The target is a peptidase inhibitor family I36 protein from Sinosporangium, possibly a single domain of it.

Target sequence: MKLKKWAGMFSAATLLTAGALAGMAGTAHAIPEQCSTTQNGPSSATSYCATGTGQHRVVVAFVHANPWIGIGVIEGPWADVGSSSTINVLGTIRHVTILKR

Starting nanobody, numbered sequentially along the chain: QVQLVESGGGSVQAGGSLRLSCAASGSISSTYLMGWFRQAPGKEREGVAALLLLTGSTYYANSVKGRFTVSLDNAKNTVYLQMNSLKPEDTALYYCAAGKFIFLGRRGRSQIKYWGQGTQVTVSA

The two are predicted to dock like this:
Amino acid sequence: MKLKKWAGMFSAATLLTAGALAGMAGTAHAIPEQCSTTQNGPSSATSYCATGTGQHRVVVAFVHANPWIGIGVIEGPWADVGSSSTINVLGTIRHVTILKR
Amino acid sequence: QVQLVESGGGSVQAGGSLRLSCAASGSISSTYLMGWFRQAPGKEREGVAALLLLTGSTYYANSVKGRFTVSLDNAKNTVYLQMNSLKPEDTALYYCAAGKFIFLGRRGRSQIKYWGQGTQVTVSA
């Protein structure tokens, strides 16, 4: 997991001068942001993240389309922020979610 | 390297309840289903319930809907099967499992990576 390094900007020298807040919230994590999922059809879904850093992937739960009912989980490829992750399944999607790293 | 350990099996009269536990020793990816299978003597093993770790979504075989509930305790790394209104037909060896594809019912091929050893449930008439 990549971390955006905030400590170097805030820590040793000028950030601890009088009146400056050392940002505990200034530690950046490698996490995608402004993310969405789209179900492109009954058997296809996509994740997308517009900002942040790191990678994301679409994850779907689906019902297999044969006469016996099976429940499966499959992940799309890891994609960078600004790119899409898409999966197609042989079956009907029941749940779409996103995984970040 | 994950081990699944079931507990909570036993004997009960028809109409009674039991709760099975499945403790996982180690990390299971949140993209797995965890589920419960059962095998009665002389019968094929069948999937009875499943839970997607990532979302908490649950799925049940028709034979147990409304009577069985699967749930997850993330803090304890443990999946439960609450079995209410038990019938003699529920008598079986119950297995915990984790995998990417689970068939519910008797006919189908599940994709299971980790199996527990099983715990016996016996329901008297």

All structures and binding effects described here were computed, and none was measured.

The first candidate made two swaps in the nanobody, Ser57→Gln + Arg106→Lys. Ser57, in CDR2, had only grazed the target's His95, and Arg106, in CDR3, had no steady partner. This candidate was predicted to bind more tightly and became the incumbent. The pose shifted, with Gln57 still grazing His95 and Lys106 brushing target Trp68. Such light contacts do not explain the gain.

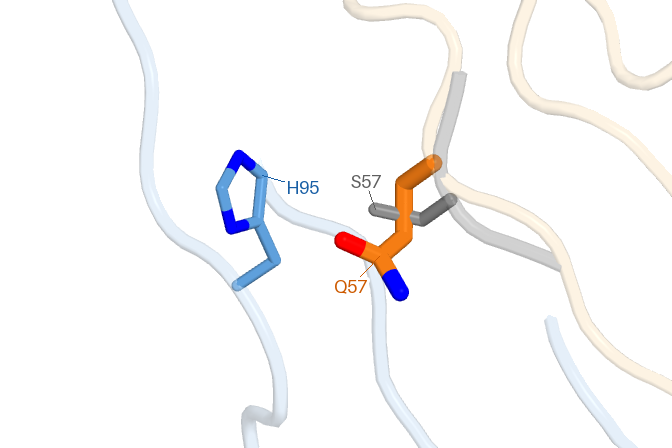
Ser57→Gln beside target His95, with the old side chain gray, the new one orange and target residues blue. Throughout, dashed lines are the polar contacts of just the one model drawn; the text follows the consensus of the predictions, so the two can differ.

Next came Thr55→Gly + Gln57→Ser + Lys100→Arg. The first two residues sat at the target's His95, with Thr55 also against Thr97. Lys100, in CDR3, made a backbone hydrogen bond with target Val73 and a salt bridge with Glu75. The result was expected to be a far weaker binder, and no reliable pose emerged. Arginine keeps the charge, but its broader tip may have fitted poorly, or glycine may have loosened CDR2.

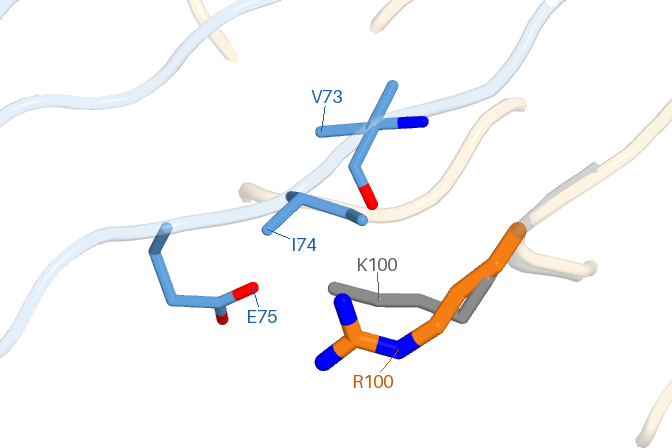
Lys100→Arg with target Val73, Ile74 and Glu75.

Leu33→Ala + Tyr59→Trp + Ile102→Asn changed all three CDRs. Leu33, in CDR1, lay across the target's Ile71, Gly72 and Val73. Tyr59 also rested on Ile71, and Ile102 paired with that residue's backbone. Binding was predicted to be much weaker, and the model could not place the nanobody with confidence. All three swaps altered the cover over one hydrophobic strand, which may tolerate little change in shape.

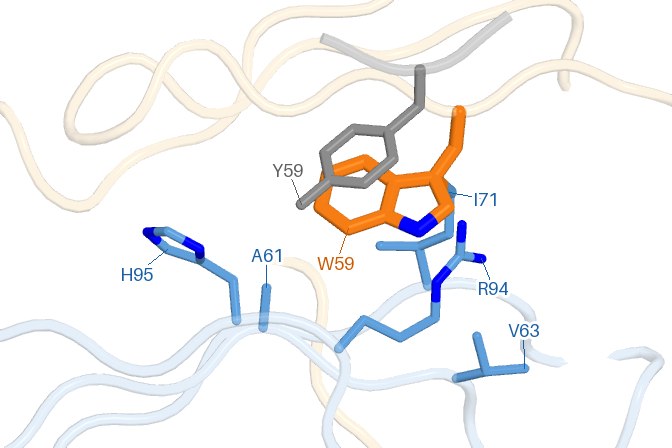
Tyr59→Trp among target Ala61, Val63, Ile71, Arg94 and His95.

Leu33→Trp + Leu54→Asn + Ile102→Trp revisited two of the residues along target Ile71 and added Leu54, a CDR2 residue that leaned on target Val59 and Thr97. This candidate was predicted to bind far more weakly, with its placement unresolved. Two tryptophans may have crowded the strand, while asparagine would have put a polar amide on a largely nonpolar patch.

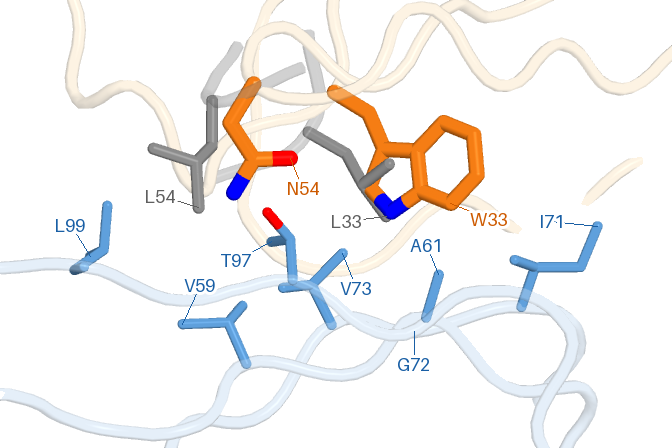
Leu33→Trp and Leu54→Asn near target Val59, Ile71, Gly72, Val73 and Thr97.

Within CDR3, Leu104→Ile + Arg109→Met replaced a leucine that just reached the target's Ile71 and an arginine whose backbone hydrogen-bonded to target Trp68. A much weaker binder was expected, and the docking was uncertain. The old contacts offer little explanation, since methionine has the same backbone groups, though the shape of CDR3 may have depended on either side chain.

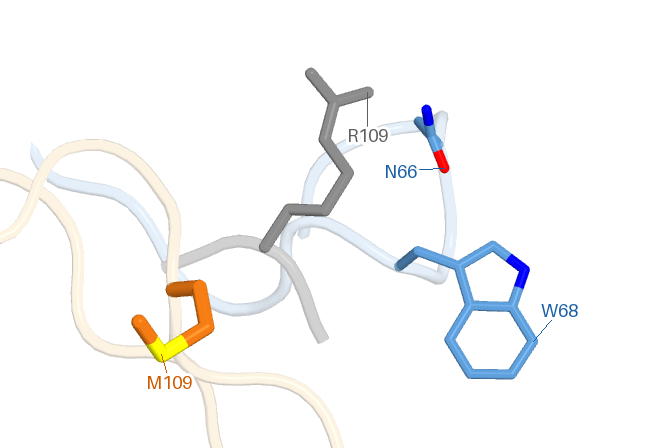
Arg109→Met beside target Asn66 and Trp68.

The following candidate carried Leu54→Pro + Tyr59→Met + Lys100→Trp. On the target, Leu54 had covered Val59 and Thr97, Tyr59 had touched Ile71, and Lys100 had engaged Val73 and Glu75. Predicted binding fell steeply, and no trustworthy complex was found. Tryptophan cannot form the salt bridge, and proline restricts the CDR2 backbone, so either could have been responsible.

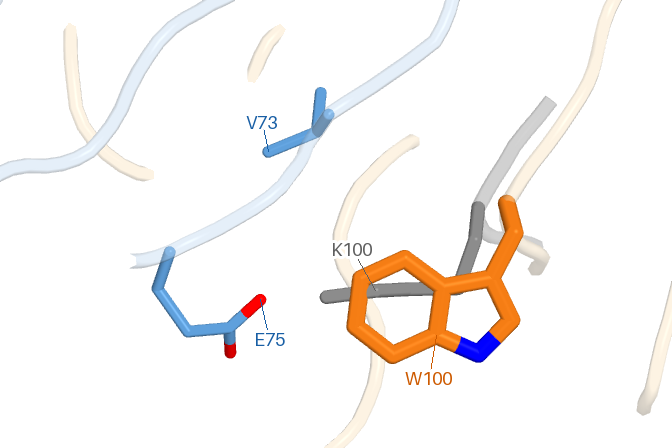
Lys100→Trp with target Val73 and Glu75.

Ile102→Val + Arg109→Ile changed two residues that held the target through their backbones, at Ile71 and Trp68 respectively. The pair was predicted to bind much more weakly and gave no dependable pose. A backbone bond needs a suitably shaped loop, and these side chains may have helped to set that shape.

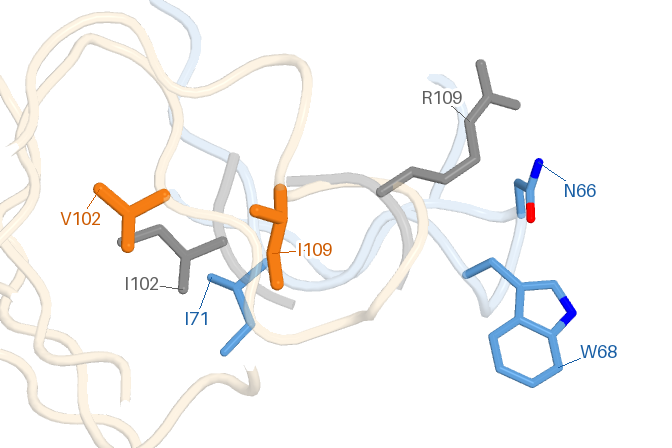
Ile102→Val and Arg109→Ile near target Asn66, Trp68 and Ile71.

In Thr55→Gln + Phe103→Ala, the threonine had rested on the target's His95 and Thr97, while the CDR3 phenylalanine had spread over the target loop from Pro67 to Gly70. This candidate was expected to be a weaker binder. In a shifted pose, Gln55 kept only His95, and Ala103 made faint contact with Ile69 and Gly70. Losing the ring's packing against Pro67 and Trp68 was a plausible cause, although the swaps were not tested separately.

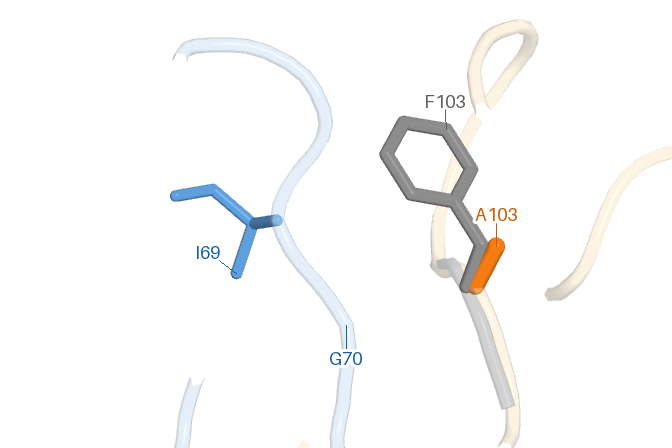
Phe103→Ala beside target Ile69 and Gly70.

Leu52→Phe + Ile102→Val enlarged a CDR2 residue that sat on the target's Val73 and trimmed the one paired with target Ile71. The prediction was for far weaker binding, without a settled position on the target. The ring may have been too bulky for position 52, but Val102 had now appeared in two poorly ranked candidates and was also suspect.

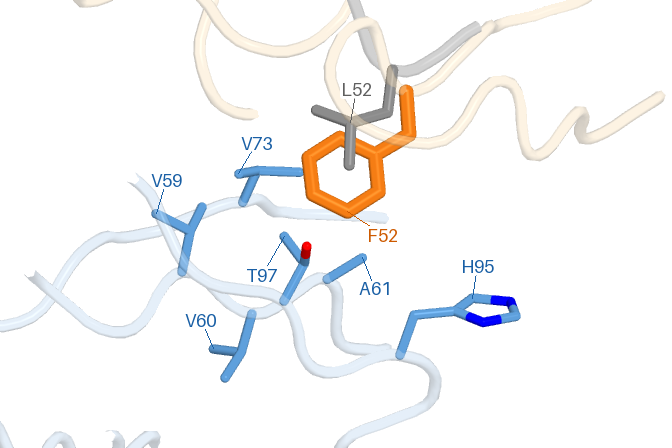
Leu52→Phe among target Val59, Ala61, Val73, His95 and Thr97.

Gln57→Thr + Gly108→Ile involved two residues at the fringe, in light contact with the target's His95 and Trp68 respectively. The candidate was expected to be a far weaker binder, and its pose remained in doubt. Those contacts hardly account for so large a loss. Glycine can adopt backbone angles that isoleucine cannot, so CDR3 may have needed it to turn.

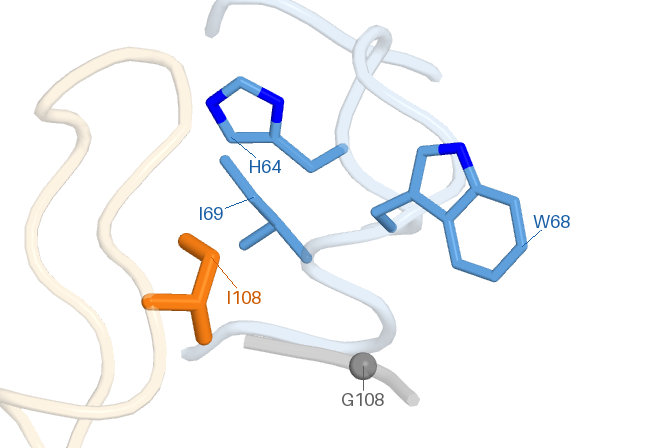
Gly108→Ile near target His64, Trp68 and Ile69.

Then came Tyr59→Met + Phe101→Asn + Lys106→Ile. Tyr59 lay on the target's Ile71, and Lys106 skimmed Trp68. Phe101, in CDR3, nestled among target Phe62, Ile69, Gly72 and Ile74. This combination was predicted to bind much more weakly, and no convincing arrangement was obtained. A small polar amide would probably fill Phe101's hydrophobic site badly, though the other swaps may have contributed.

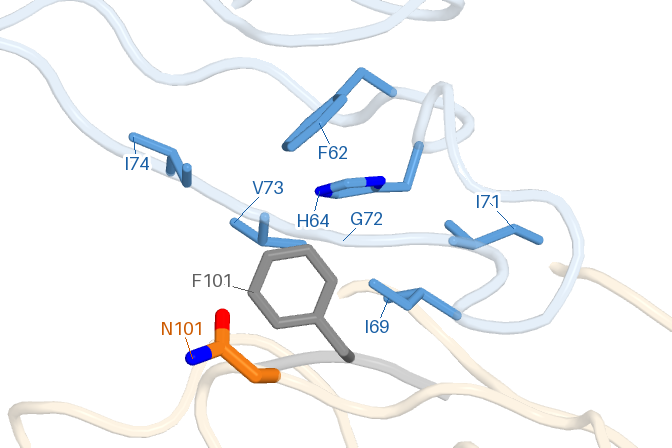
Phe101→Asn among target Phe62, Ile69, Gly72 and Ile74.

Thr31→Asp + Leu52→Ser + Leu104→Gly replaced a CDR1 threonine that touched the target's Val59 and hydrogen-bonded to Glu75, a leucine on target Val73, and another at the edge of Ile71. Much weaker binding was predicted, with no clear binding mode. Aspartate would probably repel Glu75, and the other two swaps removed nonpolar surface.

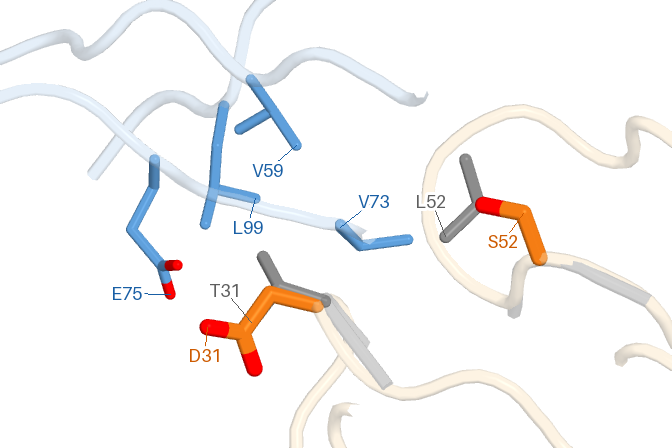
Thr31→Asp and Leu52→Ser with target Val59, Val73, Glu75 and Leu99.

Thr31→Asn + Leu52→Val + Leu54→Phe acted on the same region, where Thr31 met the target's Val59 and Glu75, Leu52 met Val73, and Leu54 met Val59 and Thr97. This candidate was predicted to bind far more tightly, and it took over as the incumbent with all three swaps.

Asn31 kept the hydrogen bond to Glu75 and packed against target Val59 and Leu99, while Val52 now contacted target Ala61. Phe54 stretched across two target strands, covering Val59 to Ala61 and His95 to Thr97. A flat ring suits such a broad surface, and the smaller residue at 52 may have made room for it, but the credit belongs to the set.

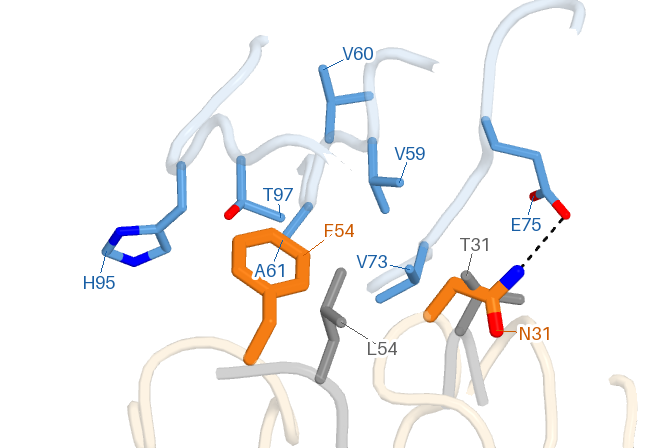
Leu54→Phe and Thr31→Asn with target Val59, Ala61, Glu75, His95 and Thr97.

Asn31→Arg + Val52→Pro altered two of the new residues, the asparagine at the target's Val59, Glu75 and Leu99 and the valine on target Ala61. It was expected to be a weaker binder than the incumbent. The pose moved, and Pro52 stayed on Ala61. Arg31 formed a salt bridge with Glu75 but left Val59 and Leu99. The added charge pair apparently did not make up for the lost packing, the constraint of proline, or both.

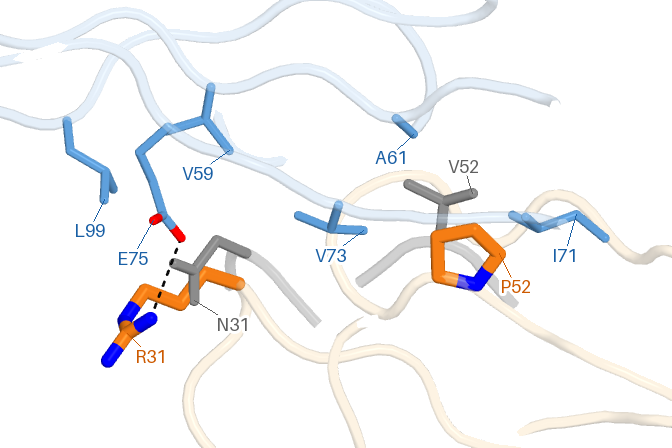
Asn31→Arg and Val52→Pro near target Val59, Ala61, Glu75 and Leu99.

Val52→Ile + Thr55→Ser added one carbon to the residue on the target's Ala61 and removed one from the residue on target His95. Tighter binding was predicted, and this candidate became the incumbent. Both positions kept their partners, so the contacts do not explain the improvement. Isoleucine may simply have filled the space beside Ala61 more snugly.

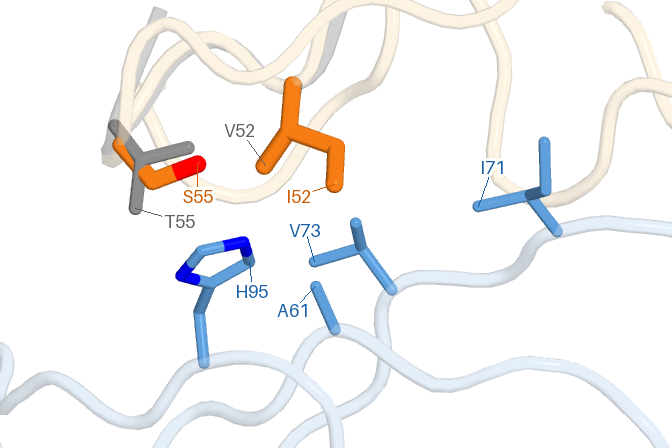
Val52→Ile and Thr55→Ser with target Ala61, Ile71, Val73 and His95.

Phe54→Ile + Phe101→His exchanged two rings, one spanning the target's Val59 to Ala61 and His95 to Thr97, the other lodged among target Phe62, Ile69, Gly72 and Ile74. The candidate was predicted to bind far more weakly. Ile54 reached only target Val59, Thr97 and Leu99, and His101 lost Ile74. Elsewhere, the nanobody's Asn31 stopped packing against Glu75 and Leu99, and its Gln57 against His95. Poorer coverage of both hydrophobic sites probably loosened the neighboring contacts too.

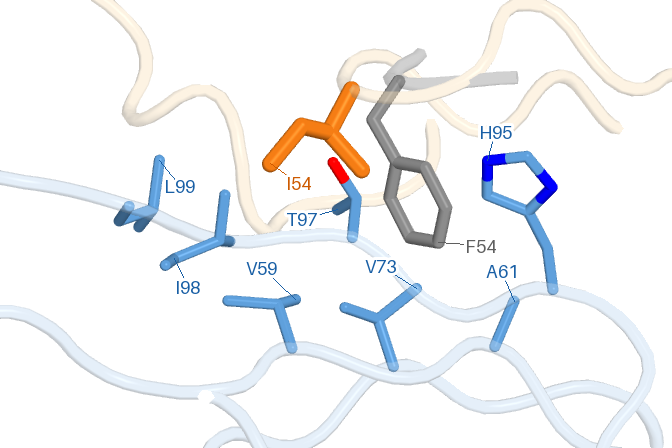
Phe54→Ile near target Val59, Ala61, His95, Thr97 and Leu99.

The best design overall was the incumbent produced by Val52→Ile + Thr55→Ser. Relative to the start, it carried Thr31→Asn + Leu52→Ile + Leu54→Phe + Thr55→Ser + Ser57→Gln + Arg106→Lys. It was expected to be a far stronger binder, and its interface was modelled with confidence.

Final sequence: QVQLVESGGGSVQAGGSLRLSCAASGSISSNYLMGWFRQAPGKEREGVAALILFSGQTYYANSVKGRFTVSLDNAKNTVYLQMNSLKPEDTALYYCAAGKFIFLGKRGRSQIKYWGQGTQVTVSA

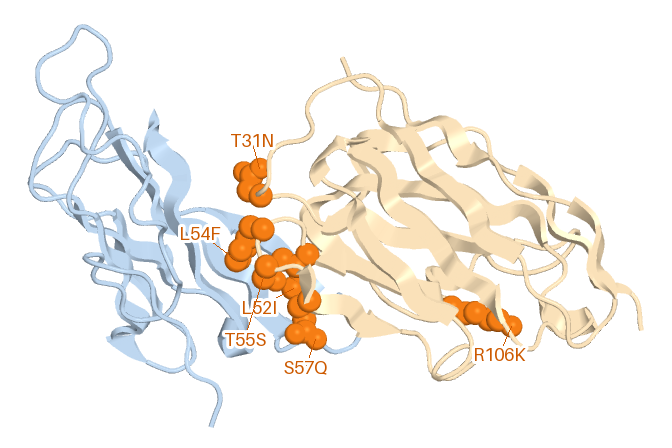
The whole final complex, with the target pale blue, the nanobody pale orange and the side chains that differ from the start as orange spheres.

Against this target, the predictions favor a binder that pairs with exposed backbone and covers the nonpolar surfaces on either side. Nanobody Lys100, Ile102 and Arg109 supplied backbone hydrogen bonds to target Val73, Ile71 and Trp68, while Leu33 and Tyr59 packed against the Ile71 strand. Phenylalanine was favored at three binder positions: 54, across target Val59 to Ala61 and His95 to Thr97; 101, between target Phe62 and Ile74; and 103, on the target's Trp68 loop.

Target Glu75 was best served by the lysine at 100 and a compact, neutral hydrogen-bonding residue such as asparagine at 31. A medium-sized branched side chain at 52 suited target Ala61, and polar Ser55 and Gln57 suited His95.

The predictions argue against smaller or more polar replacements for the three rings, either charge at 31, proline in CDR2, and changes to Leu33, Tyr59, Lys100 or the possible loop-shaping residues Ile102, Leu104, Gly108 and Arg109. Because every swap was made alongside others, these preferences remain inferences from combinations.